A serine on a loop of ribonuclease H from Clostridia was the landmark of this site, with the starting binder's backbone wrapped closely around it. That enzyme was our target, and the binder was a helical miniprotein of 93 residues. Every structure and effect I describe came from computation, and none was measured at the bench.

The target sequence: MKIVNIYTDGGCSNNQSDINTGGWGSVLEYNGKTKEIYGGEKNTTNNRMEIFAVLMALKELKTTDLIINIYSDSSYVINCLKEKWYIKWQKNGWINSQKKKVENKDLWEPLISEIQNFNNINFYRAKGHLNLSKNSELEKWHAKLKKINGNDFNYDLFIKVTKMNNLADELANKGIDENR

The starting binder, our initial lead: QFDDDDEDDLDDLEYYYQVFKFGGGDMERLLRASRRTLRLARRLPISRRDFRRLRRAFRRFERSRSERDFDRFFRVFERVFRRVKRRFRRRSR

Computed backbone of the complex, before any changes:
């Protein structure tokens, strides 16, 4: 069975005086090889860019007989996909727990459609912007993420995921810079 | 004072915040989630005033099971959660 690991990040500019610019980045890893994709968009949100990074990564896949592992530092994206909140949204006309219209439906719908093409897709949390030189922080975050991701999320895997998510962050920043 | 257990409790509160804000739950699920947040809040360094406000809003929601009282509970919860998160950030610098 072919395994594809996908690492995503999205974000927006911190500039207080400018119209907001968002960026997204995704790294697809298969068999020791990587593919990097990224982009940007004016007047958007962090959550939109986080969704979009996952969507664009899945659209890069040419076959569906895969084991897909998606790592994102977005609890918004990961919780929705793991808990499958979208199933209830689809049944209730896209209304959230506050009885308000679900935001980002225009991105959720195509993402859900892509996910349905794959029989084995898994969603895991990562921690963005983690400094690999600070061992006490790394140990703390490994312990936290192991509770979320499961017992198989050993320290070596945590370090690899962290490095790859930092790369996805760099790609998102590149997307921002190119679309300023 | 915040410790490692408090950080885990804050992460759990963040999860319930997302359930309240984004999830597609029914009133019974929201009530159970709300009760759990009250237990978490008791363990956190939250002011007595904030805890009382949260508990009062929860008791109203628990009795009525209405959307209106859930919305009131969520507004109180959101305010308390943001305040404790802000304090935690200052402590961890």

That serine, the target's S97, hydrogen-bonded to the binder's backbone at the end of helix 1 and in the following loop. Binder helix 4 lay against the target's Q98 and K99. Along binder helix 1, F22 rested on the target's Y76 and W85, Y15 and Q18 met its N79, and the acidic E7, D8 and D11 paired with its lysines.

We began with E14A, and predicted binding went down. This glutamate in binder helix 1 had no stable partner on the target, yet with alanine the binder could not be placed reliably. The contacts did not explain the loss, and E14 stayed.

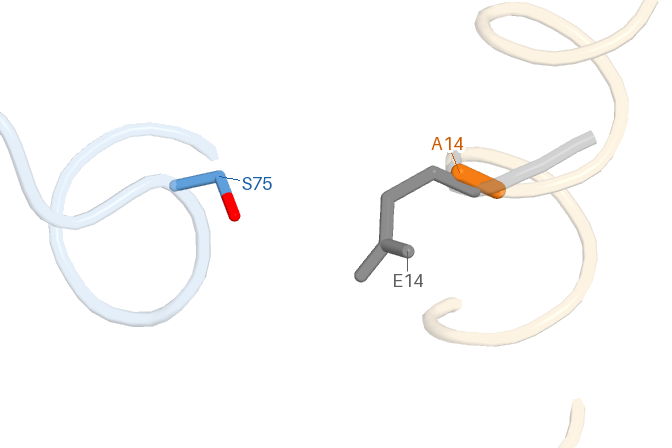
E14A near the target's S75, with the old side chain in gray, the new one in orange and the target in blue. Here and below, any dashes link polar atoms that lie close in one sampled model; the text goes by what most predictions agree on, which may be fewer bonds.

When the binder took on F20Y/G24P/F74V, its modelled engagement with the target was enhanced. In the binder's loop, G24 had only grazed the target, whereas proline settled against the target's W85, K88 and W89. At the end of helix 1, Y20 gained a backbone hydrogen bond to the target's S97, and in helix 4, V74 kept the contact with its Q98. Elsewhere, the binder's Q18 shifted toward the target's Y76.

Proline stiffens a loop and sits well against tryptophan, so it may have helped, although these mutations were not separated here. This mutant became the current lead.

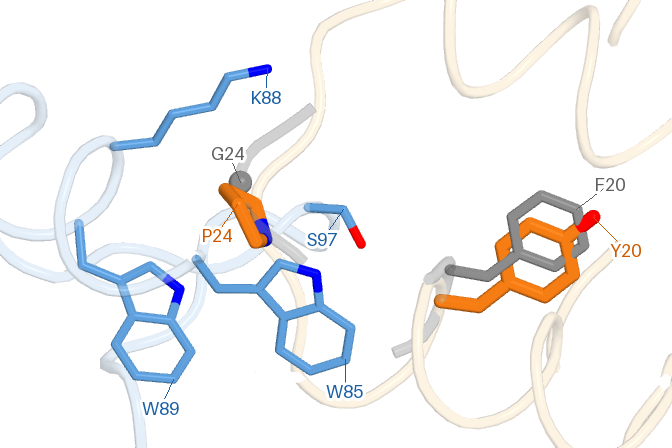
G24P and F20Y with the target's W85, K88, W89 and S97.

D11E/Y15H/E67Y was predicted to render the binder less potent at binding than the current lead. In helix 1, Y15 had lain across the target's N79 and E83 and hydrogen-bonded to E83, while histidine offered only a hydrogen bond to N79. Binder position 11 moved its salt bridge from the target's K144 to R125, and Y67 in helix 4 still leaned on the target's K99. Losing the tyrosine at 15 was a plausible cause, but not an isolated one.

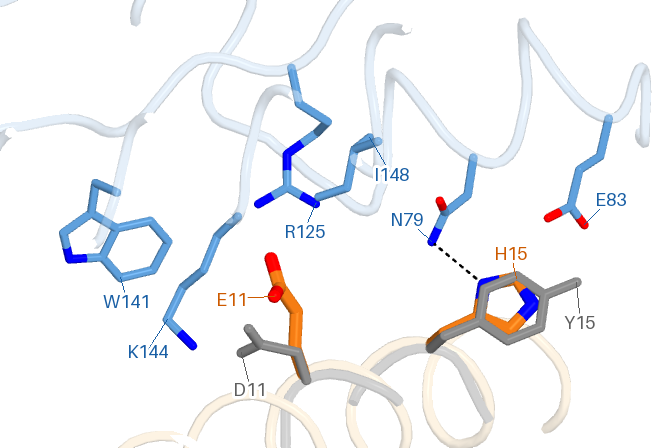
Y15H and D11E with target residues including N79, E83, R125 and K144.

Relative to the current lead, D71P made a poorer binder in the model. The aspartate in helix 4 had just brushed the target's Q98, and proline made no lasting contact. Since proline lacks the amide hydrogen a helix needs, the cost may have come from disturbing helix 4.

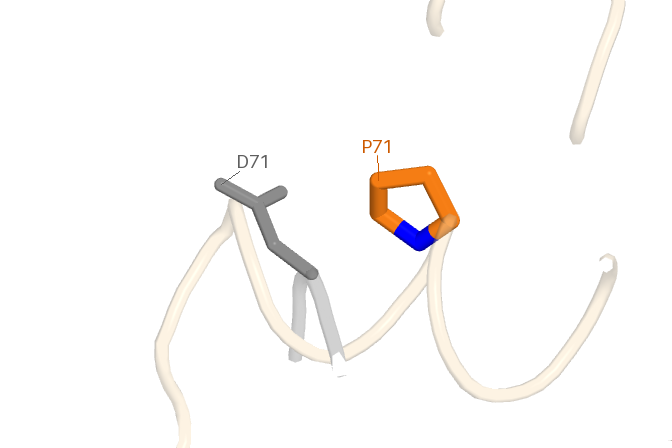
D71P, with the old binder laid onto the new pose.

As for E7V/P24A/E67Q, computed binding dropped sharply, and no dependable binding arrangement emerged. In the current lead, E7 in helix 1 had paired with the target's K140, the loop's P24 had covered its tryptophans, and E67 in helix 4 had rested on its K99. With such separate patches changed together, no single mutation could be blamed.

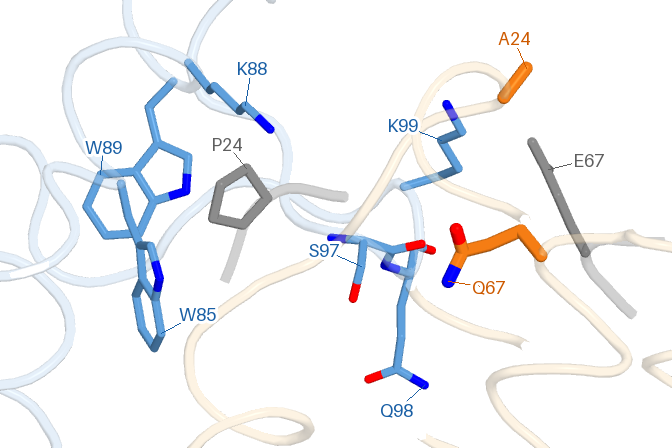
P24A and E67Q laid onto the earlier design's pose, near the target's W85, W89, S97 and K99.

With E7D/E14D/L30F, the binder's engagement was expected to be impaired. In helix 1, position 7 traded the target's K140 for K127 and W141, and position 14 turned a faint touch on the target's S75 into a hydrogen bond. In helix 2, F30 lay on the target's S97 as leucine had. However, the binder's Y15 and F70 lost their packing against the target's E83 and S97, respectively, which perhaps outweighed the new polar contacts.

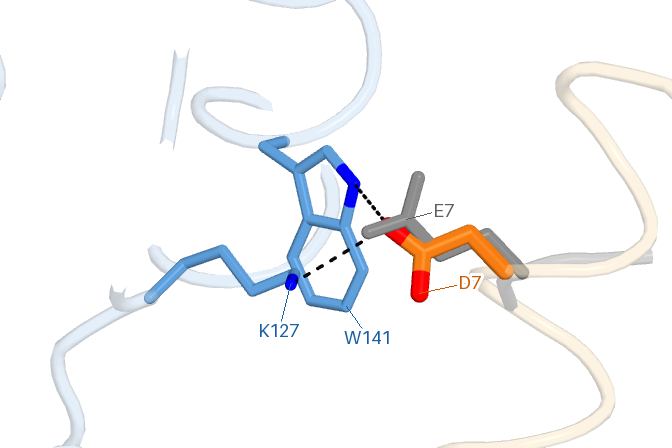
E7D beside the target's K127 and W141, with the old binder laid onto the new pose.

Y15S/Q18N/V19R left the binder far less potent in predicted binding, and its position on the target became uncertain. All these mutations fell in helix 1, where Y15 had engaged the target's N79 and E83, Q18 had met its Y76, and V19 had skimmed its W85 and S97. Removing an aromatic ring or introducing a bulky charge could each have hurt.

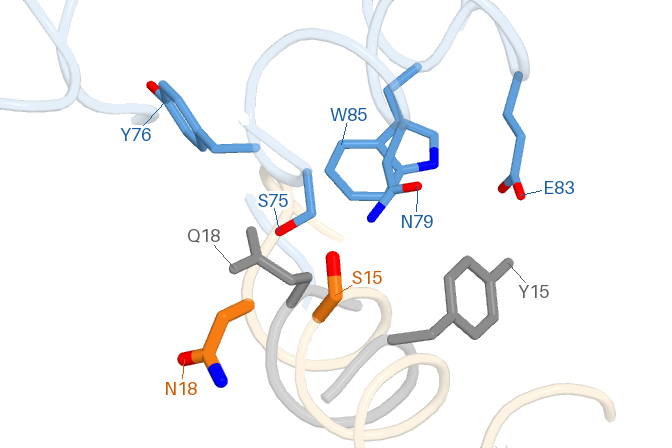
Y15S and Q18N laid onto the earlier design's pose, with the target's S75, Y76, N79, E83 and W85.

Against the current lead, Y15W alone made a much poorer binder by prediction. Tryptophan still touched the target's N79 but lost both the packing and the hydrogen bond with its E83. A new contact between the binder's D11 and the target's W141 did not compensate. An aromatic ring was apparently insufficient, and the site seemed to suit tyrosine's shape and its hydroxyl, a good donor to a carboxylate.

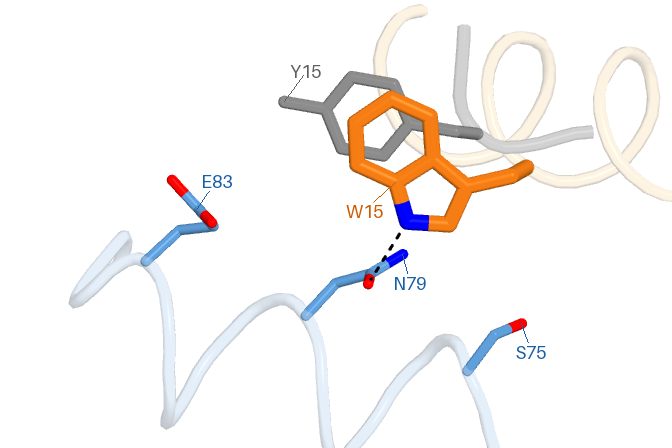
Y15W with the target's S75, N79 and E83.

Turning to P24V, modelled binding went down. In the binder's loop, valine kept the target's K88 and W89 and reached its N96 and S97, but gave up its W85. The backbone bonds to the target's S97 also rearranged, with the binder's G23 gaining a bond and Y20 losing its own. That suggested proline both covered W85 and held the loop in a useful shape, and P24 stayed.

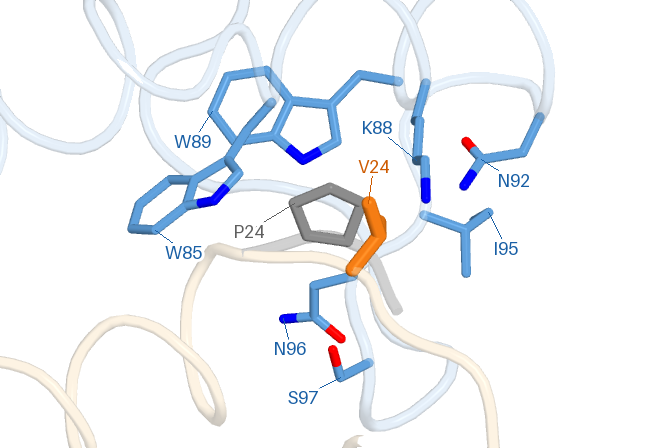
P24V with target residues including W85, K88, W89, N96 and S97.

Once the binder took on Q18N/D71N, its predicted engagement was enhanced. The shorter amide at 18, in helix 1, stayed against the target's Y76 and added a hydrogen bond to its S75. In helix 4, N71 touched the target's Q98 as lightly as aspartate had. Meanwhile, the binder's E7 left the target's K140 for K127 and W141, and the binder's D11 gained a salt bridge to the target's R125.

The bond to S75 was an attractive explanation, but neither mutation was tried alone. Q18N had also appeared in a much poorer mutant, a reminder that a group's result need not apply to each member. Both mutations joined the current lead.

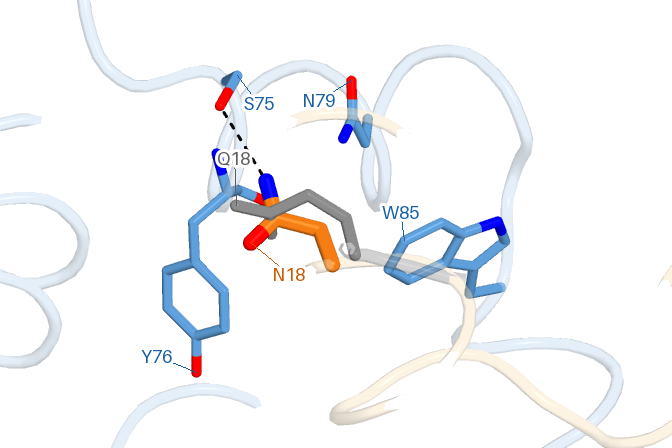
Q18N with the target's S75, Y76, N79 and W85.

F70Y rendered the binder more potent at binding, as computed. Phenylalanine in helix 4 had already rested on the target's S97. Tyrosine preserved that contact, hydrogen-bonded to the serine and extended its packing to the target's Q98. The added hydroxyl seemed well matched to this polar loop, and Y70 was carried forward.

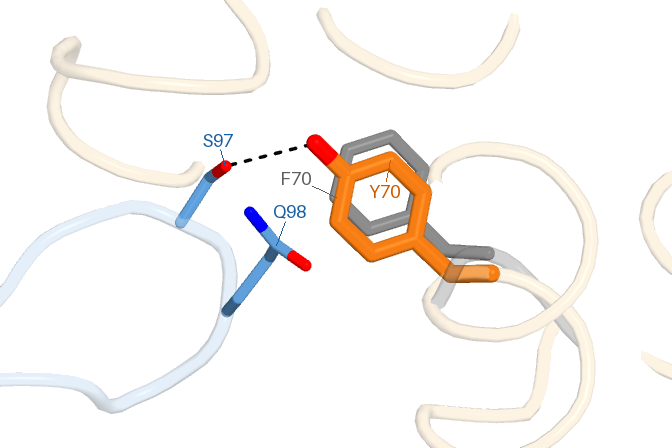
F70Y with the target's S97 and Q98.

Compared with that new lead, Y15R made a far poorer predicted binder. The tyrosine's contacts with the target's N79 and E83 gave way to a complex that could not be modelled with confidence. Arginine might have looked a natural partner for E83, but a flexible positive charge apparently could not replace the ring and its hydroxyl.

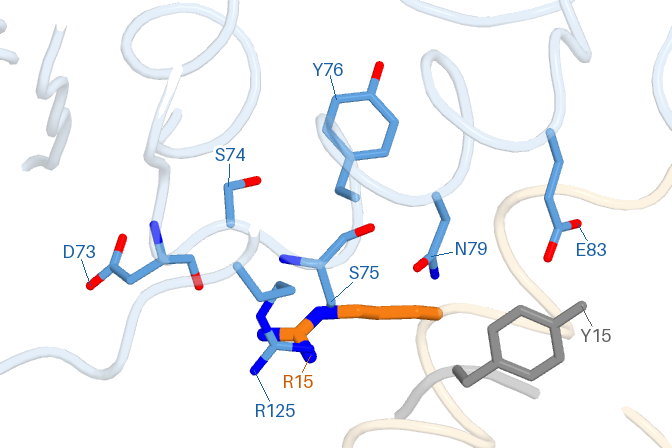
Y15R laid onto the earlier design's pose, near the target's S75, N79, E83 and R125.

On V74H, expected binding fell steeply. Histidine in helix 4 lay against the target's Q98 just as valine had, and the binder's K21 even gained a backbone hydrogen bond to that residue, so the contacts did not account for the result. Since the larger phenylalanine had once occupied this position, polarity was perhaps more troublesome than size. Valine stayed.

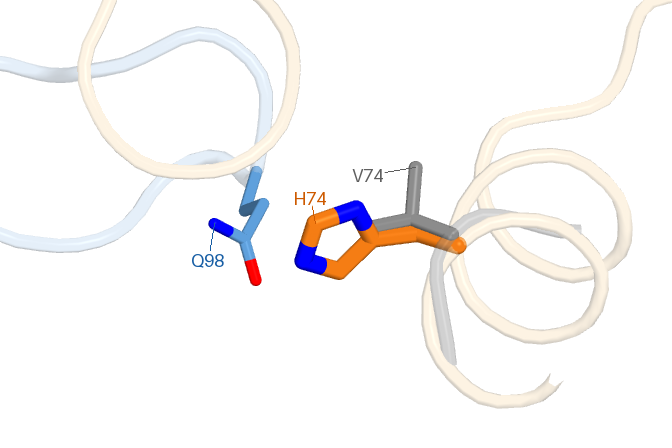
V74H with the target's Q98.

When the binder took on F22Y, its modelled engagement was roughly preserved. At the end of helix 1, either ring rested on the target's Y76. Tyrosine gained a hydrogen bond to the target's N47, while the backbone bond to its W89 disappeared. It looked like an even trade, and the current lead kept F22.

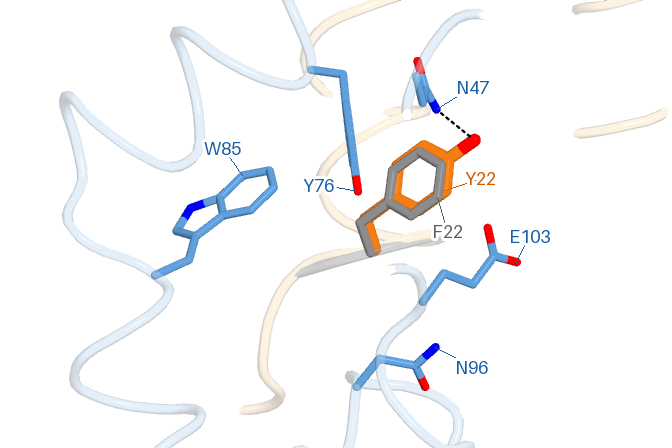
F22Y with target residues including N47, Y76 and W85.

E67Q was predicted to make the binder more potent at binding than the current lead. Glutamate in helix 4 had packed against the target's K99 and formed a salt bridge with it. Glutamine surrendered the charge pair, kept the packing and hydrogen-bonded to the backbone of the target's S97, while the binder's N71 bonded to the backbone of the target's Q98. Unlike a carboxylate, an amide can donate to a backbone carbonyl, which may have been worth more than an exposed salt bridge. Tried earlier only in company, this mutation was now kept.

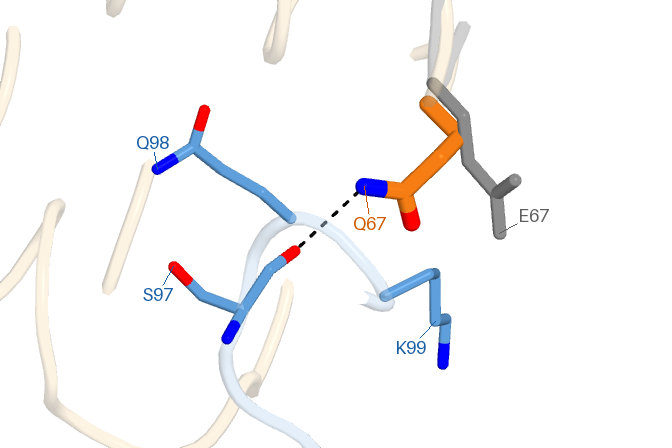
E67Q with the target's S97, Q98 and K99.

That gave the best design overall, Q18N/F20Y/G24P/E67Q/F70Y/D71N/F74V, which had a confidently modelled interface and was predicted to bind far better than the start.

Its sequence: QFDDDDEDDLDDLEYYYNVYKFGPGDMERLLRASRRTLRLARRLPISRRDFRRLRRAFRRFERSRSQRDYNRFVRVFERVFRRVKRRFRRRSR

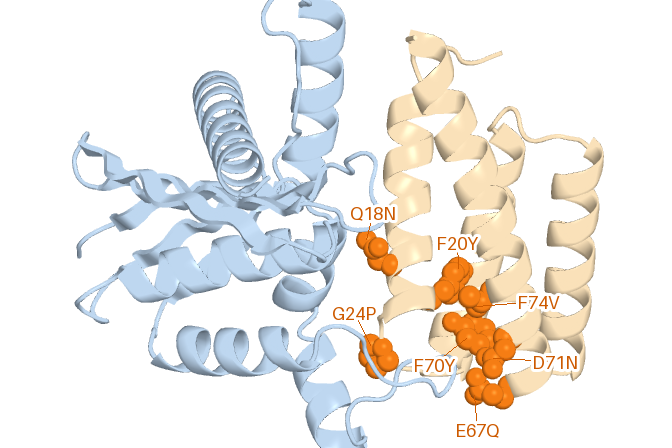
The whole final complex, with the target in pale blue, the binder in pale orange and the side chains that differ from the start as orange spheres.

So what did this target want from a binder? Along the target's loop from S97 to K99, the predictions favored neutral hydrogen-bonding side chains, namely the binder's Q67 and Y70, accompanied by N71 and a nonpolar V74. They favored proline at binder position 24 against the target's W85 and W89, with the nearby backbone bonded to its S97.

On binder helix 1, they favored tyrosine at 15 for the target's N79 and E83, and either phenylalanine or tyrosine at 22 for its Y76. The best design also offered a short amide at 18 to the target's S75, and acids at 7, 8, 11 and 12 to the patch formed by its R125, K127 and K144. In the binder, the predictions argued against alanine at 14, valine at 24 and proline at 71, and most strongly against histidine at 74 or giving up the tyrosine at 15.